Substitutions in a minibinder against a DUF1905 domain

The target is a DUF1905 domain-containing protein from the Patescibacteria group, and the sequence used may be just one domain of it. Its site is a set of strands rich in aromatic residues, bordered by loops and short helical stretches.

Target sequence: MKKVLVKKNLGKKVKKIKKYKLTLKVWKWPGDGAWHFVTLPKNLYTEIRGIHGKGMVPIRTTVYKTTWDNSLFPHTQSQSYILAIRKSVRNAEGIFEGDEIPVSFVLR

Starting binder, 68 residues: MSARELVEAFLRALYRVLNAGGSGDDREDRRELRREAERVLESPEVREKYPKPAALAEEVVEDLRDYA

Modelled complex:
Amino acid sequence: MKKVLVKKNLGKKVKKIKKYKLTLKVWKWPGDGAWHFVTLPKNLYTEIRGIHGKGMVPIRTTVYKTTWDNSLFPHTQSQSYILAIRKSVRNAEGIFEGDEIPVSFVLR
Amino acid sequence: MSARELVEAFLRALYRVLNAGGSGDDREDRRELRREAERVLESPEVREKYPKPAALAEEVVEDLRDYA
């Protein structure tokens, strides 16, 4: 993949990885499906869209003690990305609609 | 299928794709998502009553145009 040198660690190639961290409010689409999301702010949409371009953005997300792979989905009209919170993560971490949760992720 | 049911089928398909690991083995899920997005967009009732899901469906069709 991409070759990156770090001054103090020449034994392995080290990828530069920006880690995004923010507190986001969980919202739910009404109905039986229980589909839970958080929405990224416009400044992160602008930045990440500039890096990735069009389409869904593969990410690795951590909330509390749980990490999983997923994708950001663009909503161009609102200049935002939505990030779905998988049921297994919600069950493991006790996450409900309306909660403000500490979300971190990296682009994959 | 009612307008609400079309939106819910689309959101179910979207949720599945968004929570996939993204390692390249989700092609069939992406095809299903595109199909459900097209069904949403073909419904005048959905486009009128559920403009936000319809806008997401438009994004899906554009992003997944190669997943016919």

The binder meets the site mainly through helices 1 and 4. Helix 1 lies across the target's Trp29, Trp35, Phe37 and Ala84, while helix 4 runs along its Phe73, His75 and Thr76. All structures and effects here come from computation, and none is measured by experiment. Each mutant is built on the best design so far, called the parent, and compared with it. Substitutions always refer to the binder.

With Leu11→Phe in helix 1, predicted affinity rises. The leucine lies against the target's Trp29 and Trp35, and the phenylalanine keeps both while also reaching Phe37. A larger, flat ring probably fills this aromatic hollow more completely. Nearby, the binder's Glu8 gains hydrogen bonds to the target's Trp35 and the backbone of Gly33. This mutant becomes the parent.

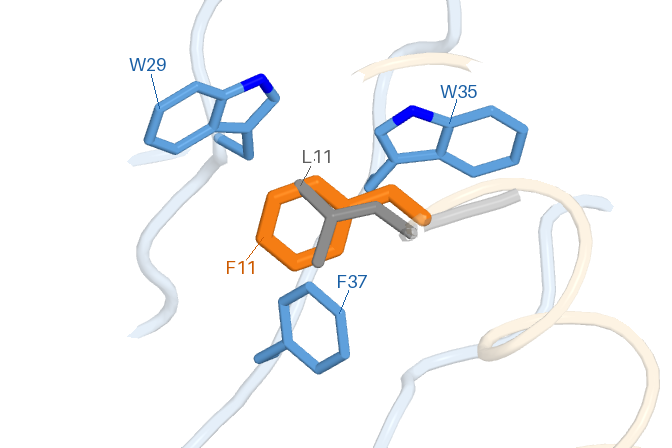
Leu11→Phe with the target's Trp29, Trp35 and Phe37, the old side chain in gray, the new one in orange and target residues in blue. The close-ups each come from a single predicted structure, whose polar contacts are dashed; a bond that most other predictions lack is treated as absent in the text.

Glu59→Asp, in helix 4, has a large positive predicted effect. The glutamate touches the target's Phe73, His75 and Thr76, and hydrogen-bonds to the side chain and backbone of Thr76. Aspartate keeps that backbone bond, trades the side-chain bond for one to His75, and bonds to both the side chain and backbone of Gln77. The backbone of binder Ala55 also picks up Gln77. The charge is unchanged, so the likely advantage is length: one carbon fewer seems to seat the carboxylate better among these donors. Asp59 is carried forward.

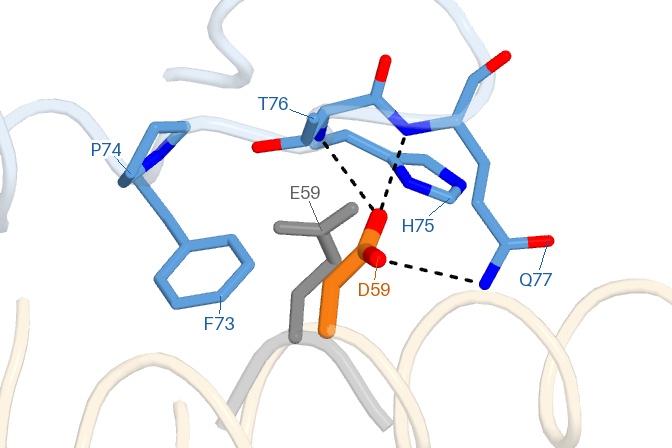
Glu59→Asp with the target's Phe73, Pro74, His75, Thr76 and Gln77.

The Gly22→Leu mutant is less likely to bind, by the model. In the loop after helix 1, the glycine only grazes the target's Ser71, and the leucine does no more than graze Asp69. Binder Asn19 gains a hydrogen bond to target Trp68, but binder Gly21 and Tyr15 lose theirs to target Arg108 and Arg90, respectively. Glycine allows backbone angles that leucine resists, so the loop may be reshaped for little return. The parent stays.

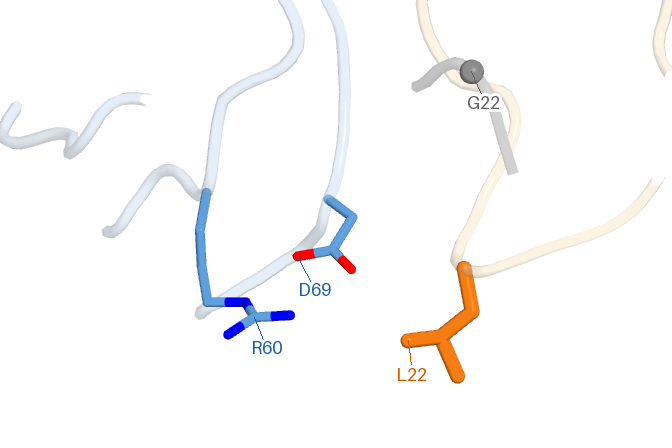
Gly22→Leu with the target's Arg60 and Asp69, the old binder overlaid on the new pose.

Val17→Ala is predicted to be harmful. The valine, in helix 1, rests against the target's Met56, which alanine scarcely reaches. Contacts shift along the helix too, with binder Glu8 losing hydrogen bonds to target Gly33 and Trp35, and binder Tyr15 losing its bond to the target's His36 backbone. Valine's extra bulk may help hold the helix in place, and it is retained.

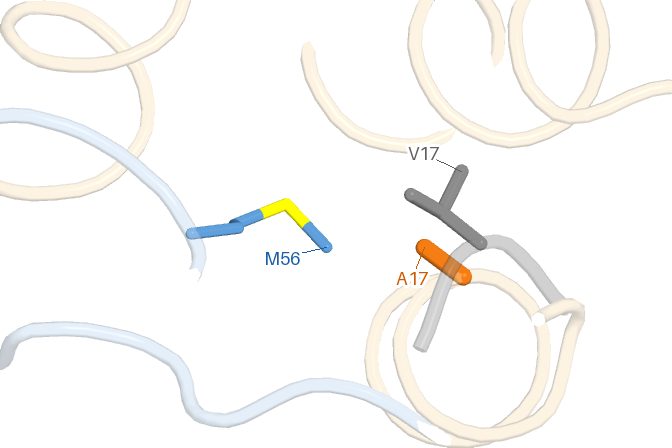
Val17→Ala with the target's Met56.

Lys52→Leu leaves predicted affinity about where it is. The lysine in helix 4 has no lasting contact with the target, whereas leucine meets Trp27, Trp29 and His75. However, binder Ala55 and Glu58 lose their hydrogen bonds to target Gln77, and binder Asp59 exchanges its bond to target His75 for one to Thr76. The nonpolar gain and polar losses may cancel. The parent is unchanged.

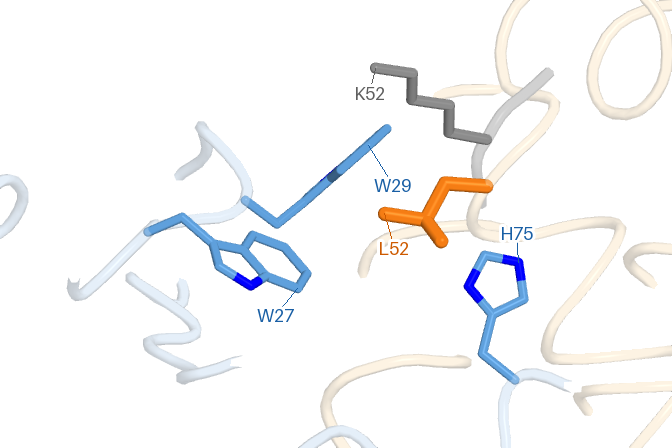
Lys52→Leu with the target's Trp27, Trp29 and His75.

For Val17→Ala/Gly22→Leu/Lys49→Arg, predicted affinity falls sharply. Ala17 does reach the target's Met56 this time, Leu22 only brushes its Arg108, and position 49 in helix 3 makes no stable target contact with either side chain. The hydrogen bonds from binder Tyr15 and Gly21 to target Arg90 and Arg108 disappear again. The first two substitutions are each unfavorable alone and may add up here, while the share of Lys49→Arg is unknown. None is kept.

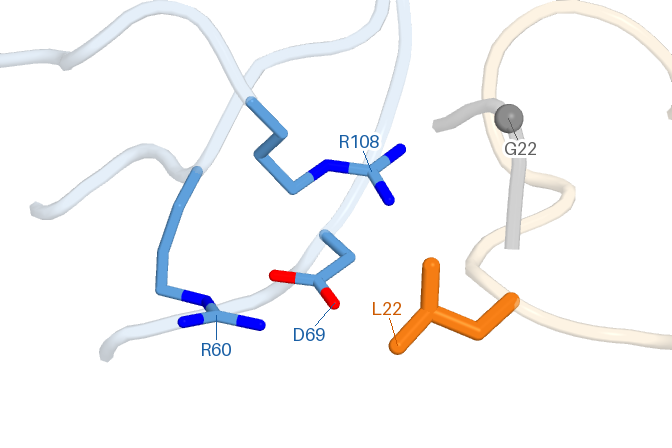
Gly22→Leu with the target's Arg60, Asp69 and Arg108, the old binder overlaid on the new pose.

The predicted effect of Pro53→Thr is strongly negative. Proline, early in helix 4, sits against the target's Trp29, and threonine keeps only a faint contact. No other contact changes to explain so large a drop. Proline rings pair well with tryptophan and also constrain the backbone, so both fit and helix geometry may suffer. Pro53 stays.

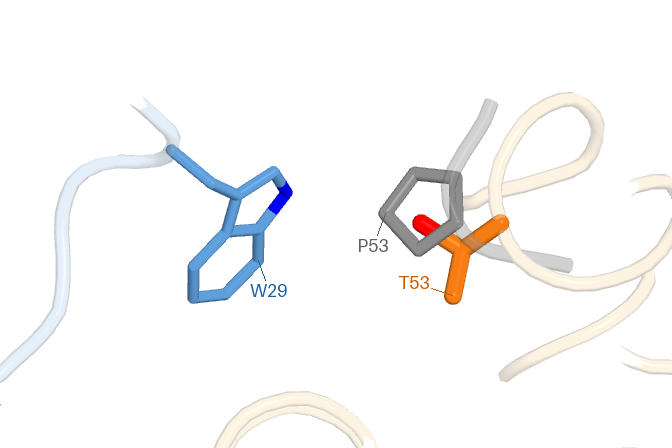
Pro53→Thr with the target's Trp29.

Phe11→Thr/Tyr50→His/Glu58→Leu makes binding far less likely, by the model. The mutant has no reliable placement on the target, so its contacts cannot be read. In the parent, Phe11 sits among the target's Trp29, Trp35 and Phe37, the loop residue Tyr50 leans on Trp29, and Glu58 hydrogen-bonds to Gln77. Making two aromatic contacts smaller and more polar is a plausible cause, though the three substitutions cannot be separated. The mutant is dropped.

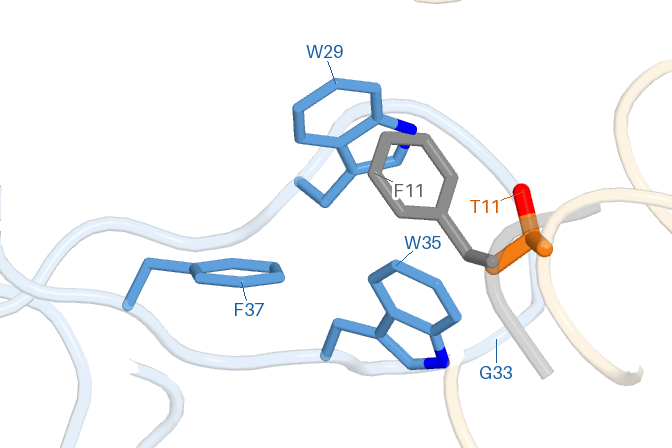
Phe11→Thr with the target's Trp29, Gly33, Trp35 and Phe37.

Arg12→Gly/Pro53→Leu/Leu64→Arg is predicted to be very harmful. Each position gives up a contact: Gly12 hardly reaches the target's Trp35, Leu53 is only loosely near its Trp29, and Arg64 leaves its Met56. Glycine may also weaken helix 1. No single substitution can be blamed, although leucine, like threonine, fails to reproduce proline's fit against the tryptophan. The parent stands.

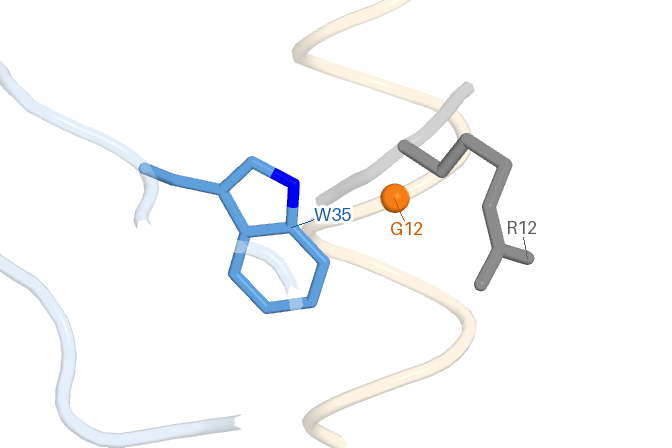
Arg12→Gly with the target's Trp35.

Predicted affinity falls with Tyr15→Phe. The ring still lies against the target's Trp35, Phe37 and Ala84, and it adds contact with Ile85 and Arg86. What goes is the hydrogen bonding to the target's Arg90 and the backbone of His36 and Ile85. The hydroxyl therefore appears to matter in its own right, satisfying polar groups beside the aromatic patch. Tyrosine is retained.

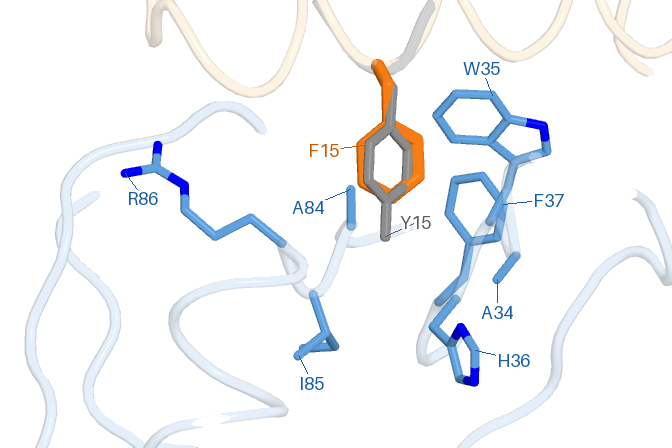
Tyr15→Phe with the target's Ala34, Trp35, His36, Phe37, Ala84, Ile85 and Arg86.

Glu58→Arg is predicted to be harmless, with no clear benefit. The glutamate in helix 4 hydrogen-bonds to the target's Gln77, while arginine merely skims it. Since the bond can be lost and the charge reversed without consequence, this position probably contributes little. The parent keeps Glu58.

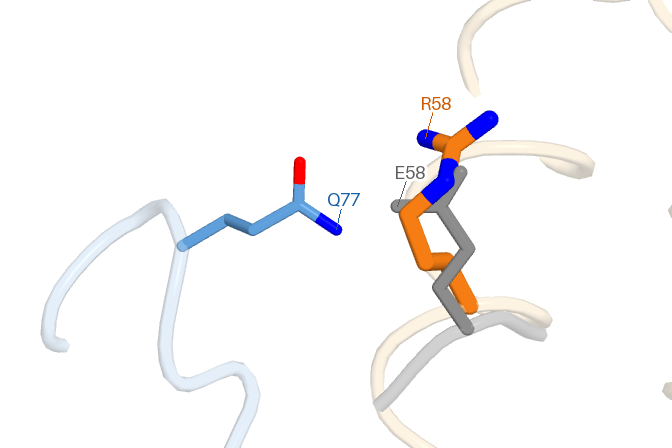
Glu58→Arg with the target's Gln77.

Phe11→His has a large negative predicted effect, and the model finds no dependable way to place the binder. Histidine is aromatic but smaller and more polar than phenylalanine, and its nitrogens would likely lack good partners among the target's Trp29, Trp35 and Phe37. Taken with the leucine result, this suggests the hollow needs both size and hydrophobicity. A change here could also be enough to account for the earlier mutant containing Thr11. Phe11 remains.

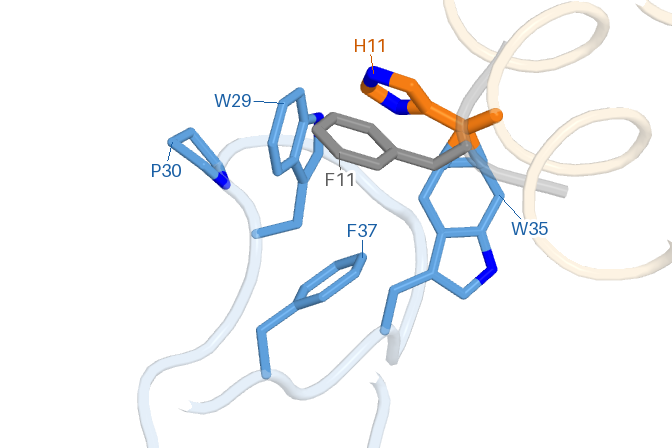
Phe11→His with the target's Trp29, Pro30, Trp35 and Phe37.

With Glu8→Lys, the binder is much less likely to bind, by the model. The glutamate touches the target's Gly31 and accepts hydrogen bonds from Trp35 and the backbone of Asp32 and Gly33. Lysine forms a salt bridge with target Asp32 and lies along Trp35, but it cannot accept those bonds. Binder Tyr15 also loses its bond to target Arg90. Engaging the loop's backbone seems worth more than pairing with its charge, and Glu8 is kept.

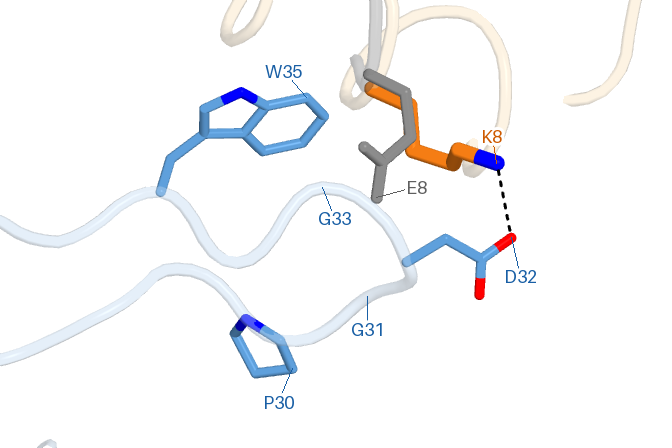
Glu8→Lys with the target's Pro30, Gly31, Asp32, Gly33 and Trp35.

The predicted effect of Lys52→Glu is neutral. Neither side chain holds a contact with the target, so charge at this position appears to matter little. The substitution is not adopted.

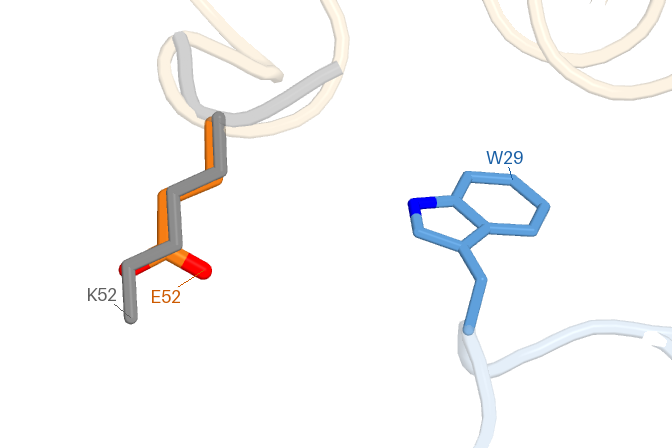
Lys52→Glu with the target's Trp29.

Leu14→Phe/Lys52→Leu/Asp63→Val is predicted to be helpful. In helix 1, Leu14 only brushes the target's Phe37, Phe73 and Ile82, and phenylalanine settles against them all. Leu52 reaches target Trp27 and Trp29. In helix 4, Asp63 touches just the target's Phe73, whereas valine also covers Gly55, Met56 and Pro74, a largely nonpolar surface. Binder Leu18 loses some packing and Ala55 its hydrogen bond to target Gln77, but the added hydrophobic burial apparently outweighs this. Because Lys52→Leu is neutral alone, the gain probably involves one or both of the other substitutions. All three enter the new parent.

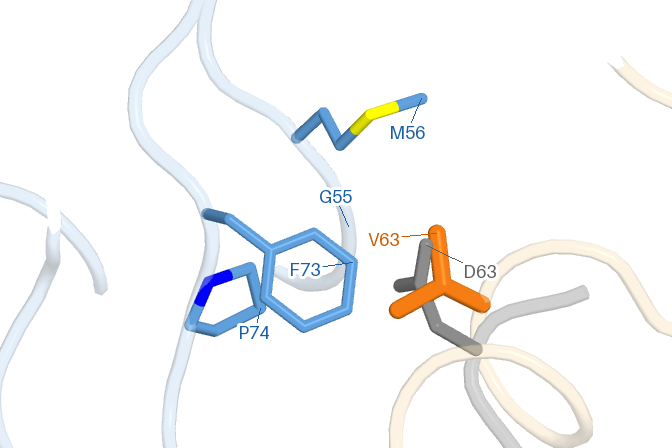
Asp63→Val with the target's Gly55, Met56, Phe73 and Pro74.

Predicted affinity falls steeply for Glu8→Asn/Leu56→Trp/Asp59→Gln. Asn8 touches the target's Trp35 but loses the glutamate's hydrogen bonds. Trp56 meets the same target residues as leucine (Phe73, His75 and Ile82), and Gln59 still bonds to Thr76, though with a longer, uncharged side chain. Binder Phe14 loses target Phe37, and binder Leu52 loses target Trp27 and Trp29, perhaps because the bulky tryptophan props the surfaces apart. The losses at position 8 echo the lysine mutant, but the causes are not isolated. The parent is retained.

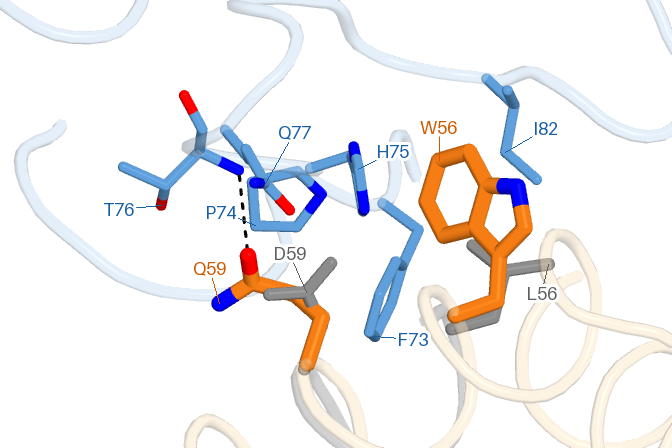
Asp59→Gln and Leu56→Trp with the target's Phe73, Pro74, His75, Thr76, Gln77 and Ile82.

Arg30→Lys makes no appreciable difference to predicted affinity. Both side chains, in helix 2, are positive and only skirt the target's Met56, as fits a peripheral position. The parent keeps arginine.

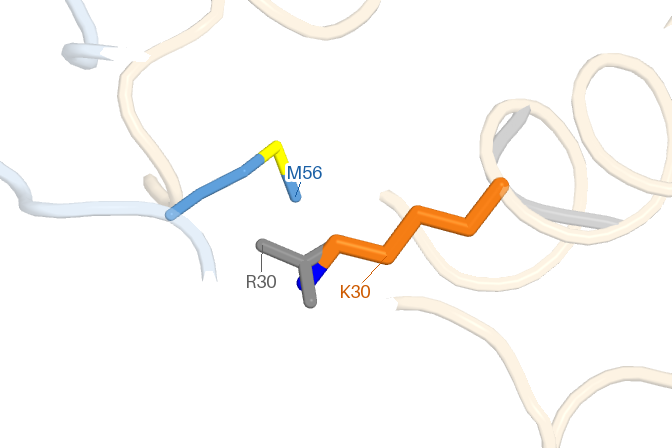
Arg30→Lys with the target's Met56.

The best design overall carries Leu11→Phe/Leu14→Phe/Lys52→Leu/Glu59→Asp/Asp63→Val. It is far more likely to bind than the starting design, by the model, and its interface is predicted with confidence.

Final binder: MSARELVEAFFRAFYRVLNAGGSGDDREDRRELRREAERVLESPEVREKYPLPAALAEDVVEVLRDYA

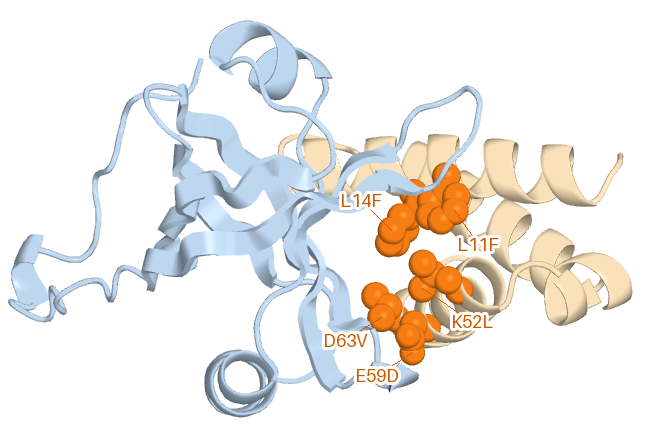
The whole final complex, with the target in pale blue, the binder in pale orange and the side chains that differ from the start as orange spheres.

The predictions favor a binder that covers this target's aromatic surface with closely fitting nonpolar side chains. Binder Phe11 is central, among target Trp29, Trp35 and Phe37, with binder Pro53 against Trp29 and Val17 against Met56. Binder Phe14 and Val63 are favored as part of a set with Leu52, extending coverage around the target's Phe73 and tryptophans.

At the edges, the predictions favor well-placed hydrogen bonds: binder Glu8 to the backbone of the target's Asp32 and Gly33, the hydroxyl of binder Tyr15 to the target's His36 and Ile85 backbone and Arg90, and the short carboxylate of binder Asp59 beside target Thr76. Binder positions 30, 52 and 58 tolerate the single substitutions tried. The changes to avoid, by the model, are a smaller or polar residue at binder position 11, lysine at 8, removing the hydroxyl at 15, trimming Val17, adding bulk at Gly22 and replacing Pro53.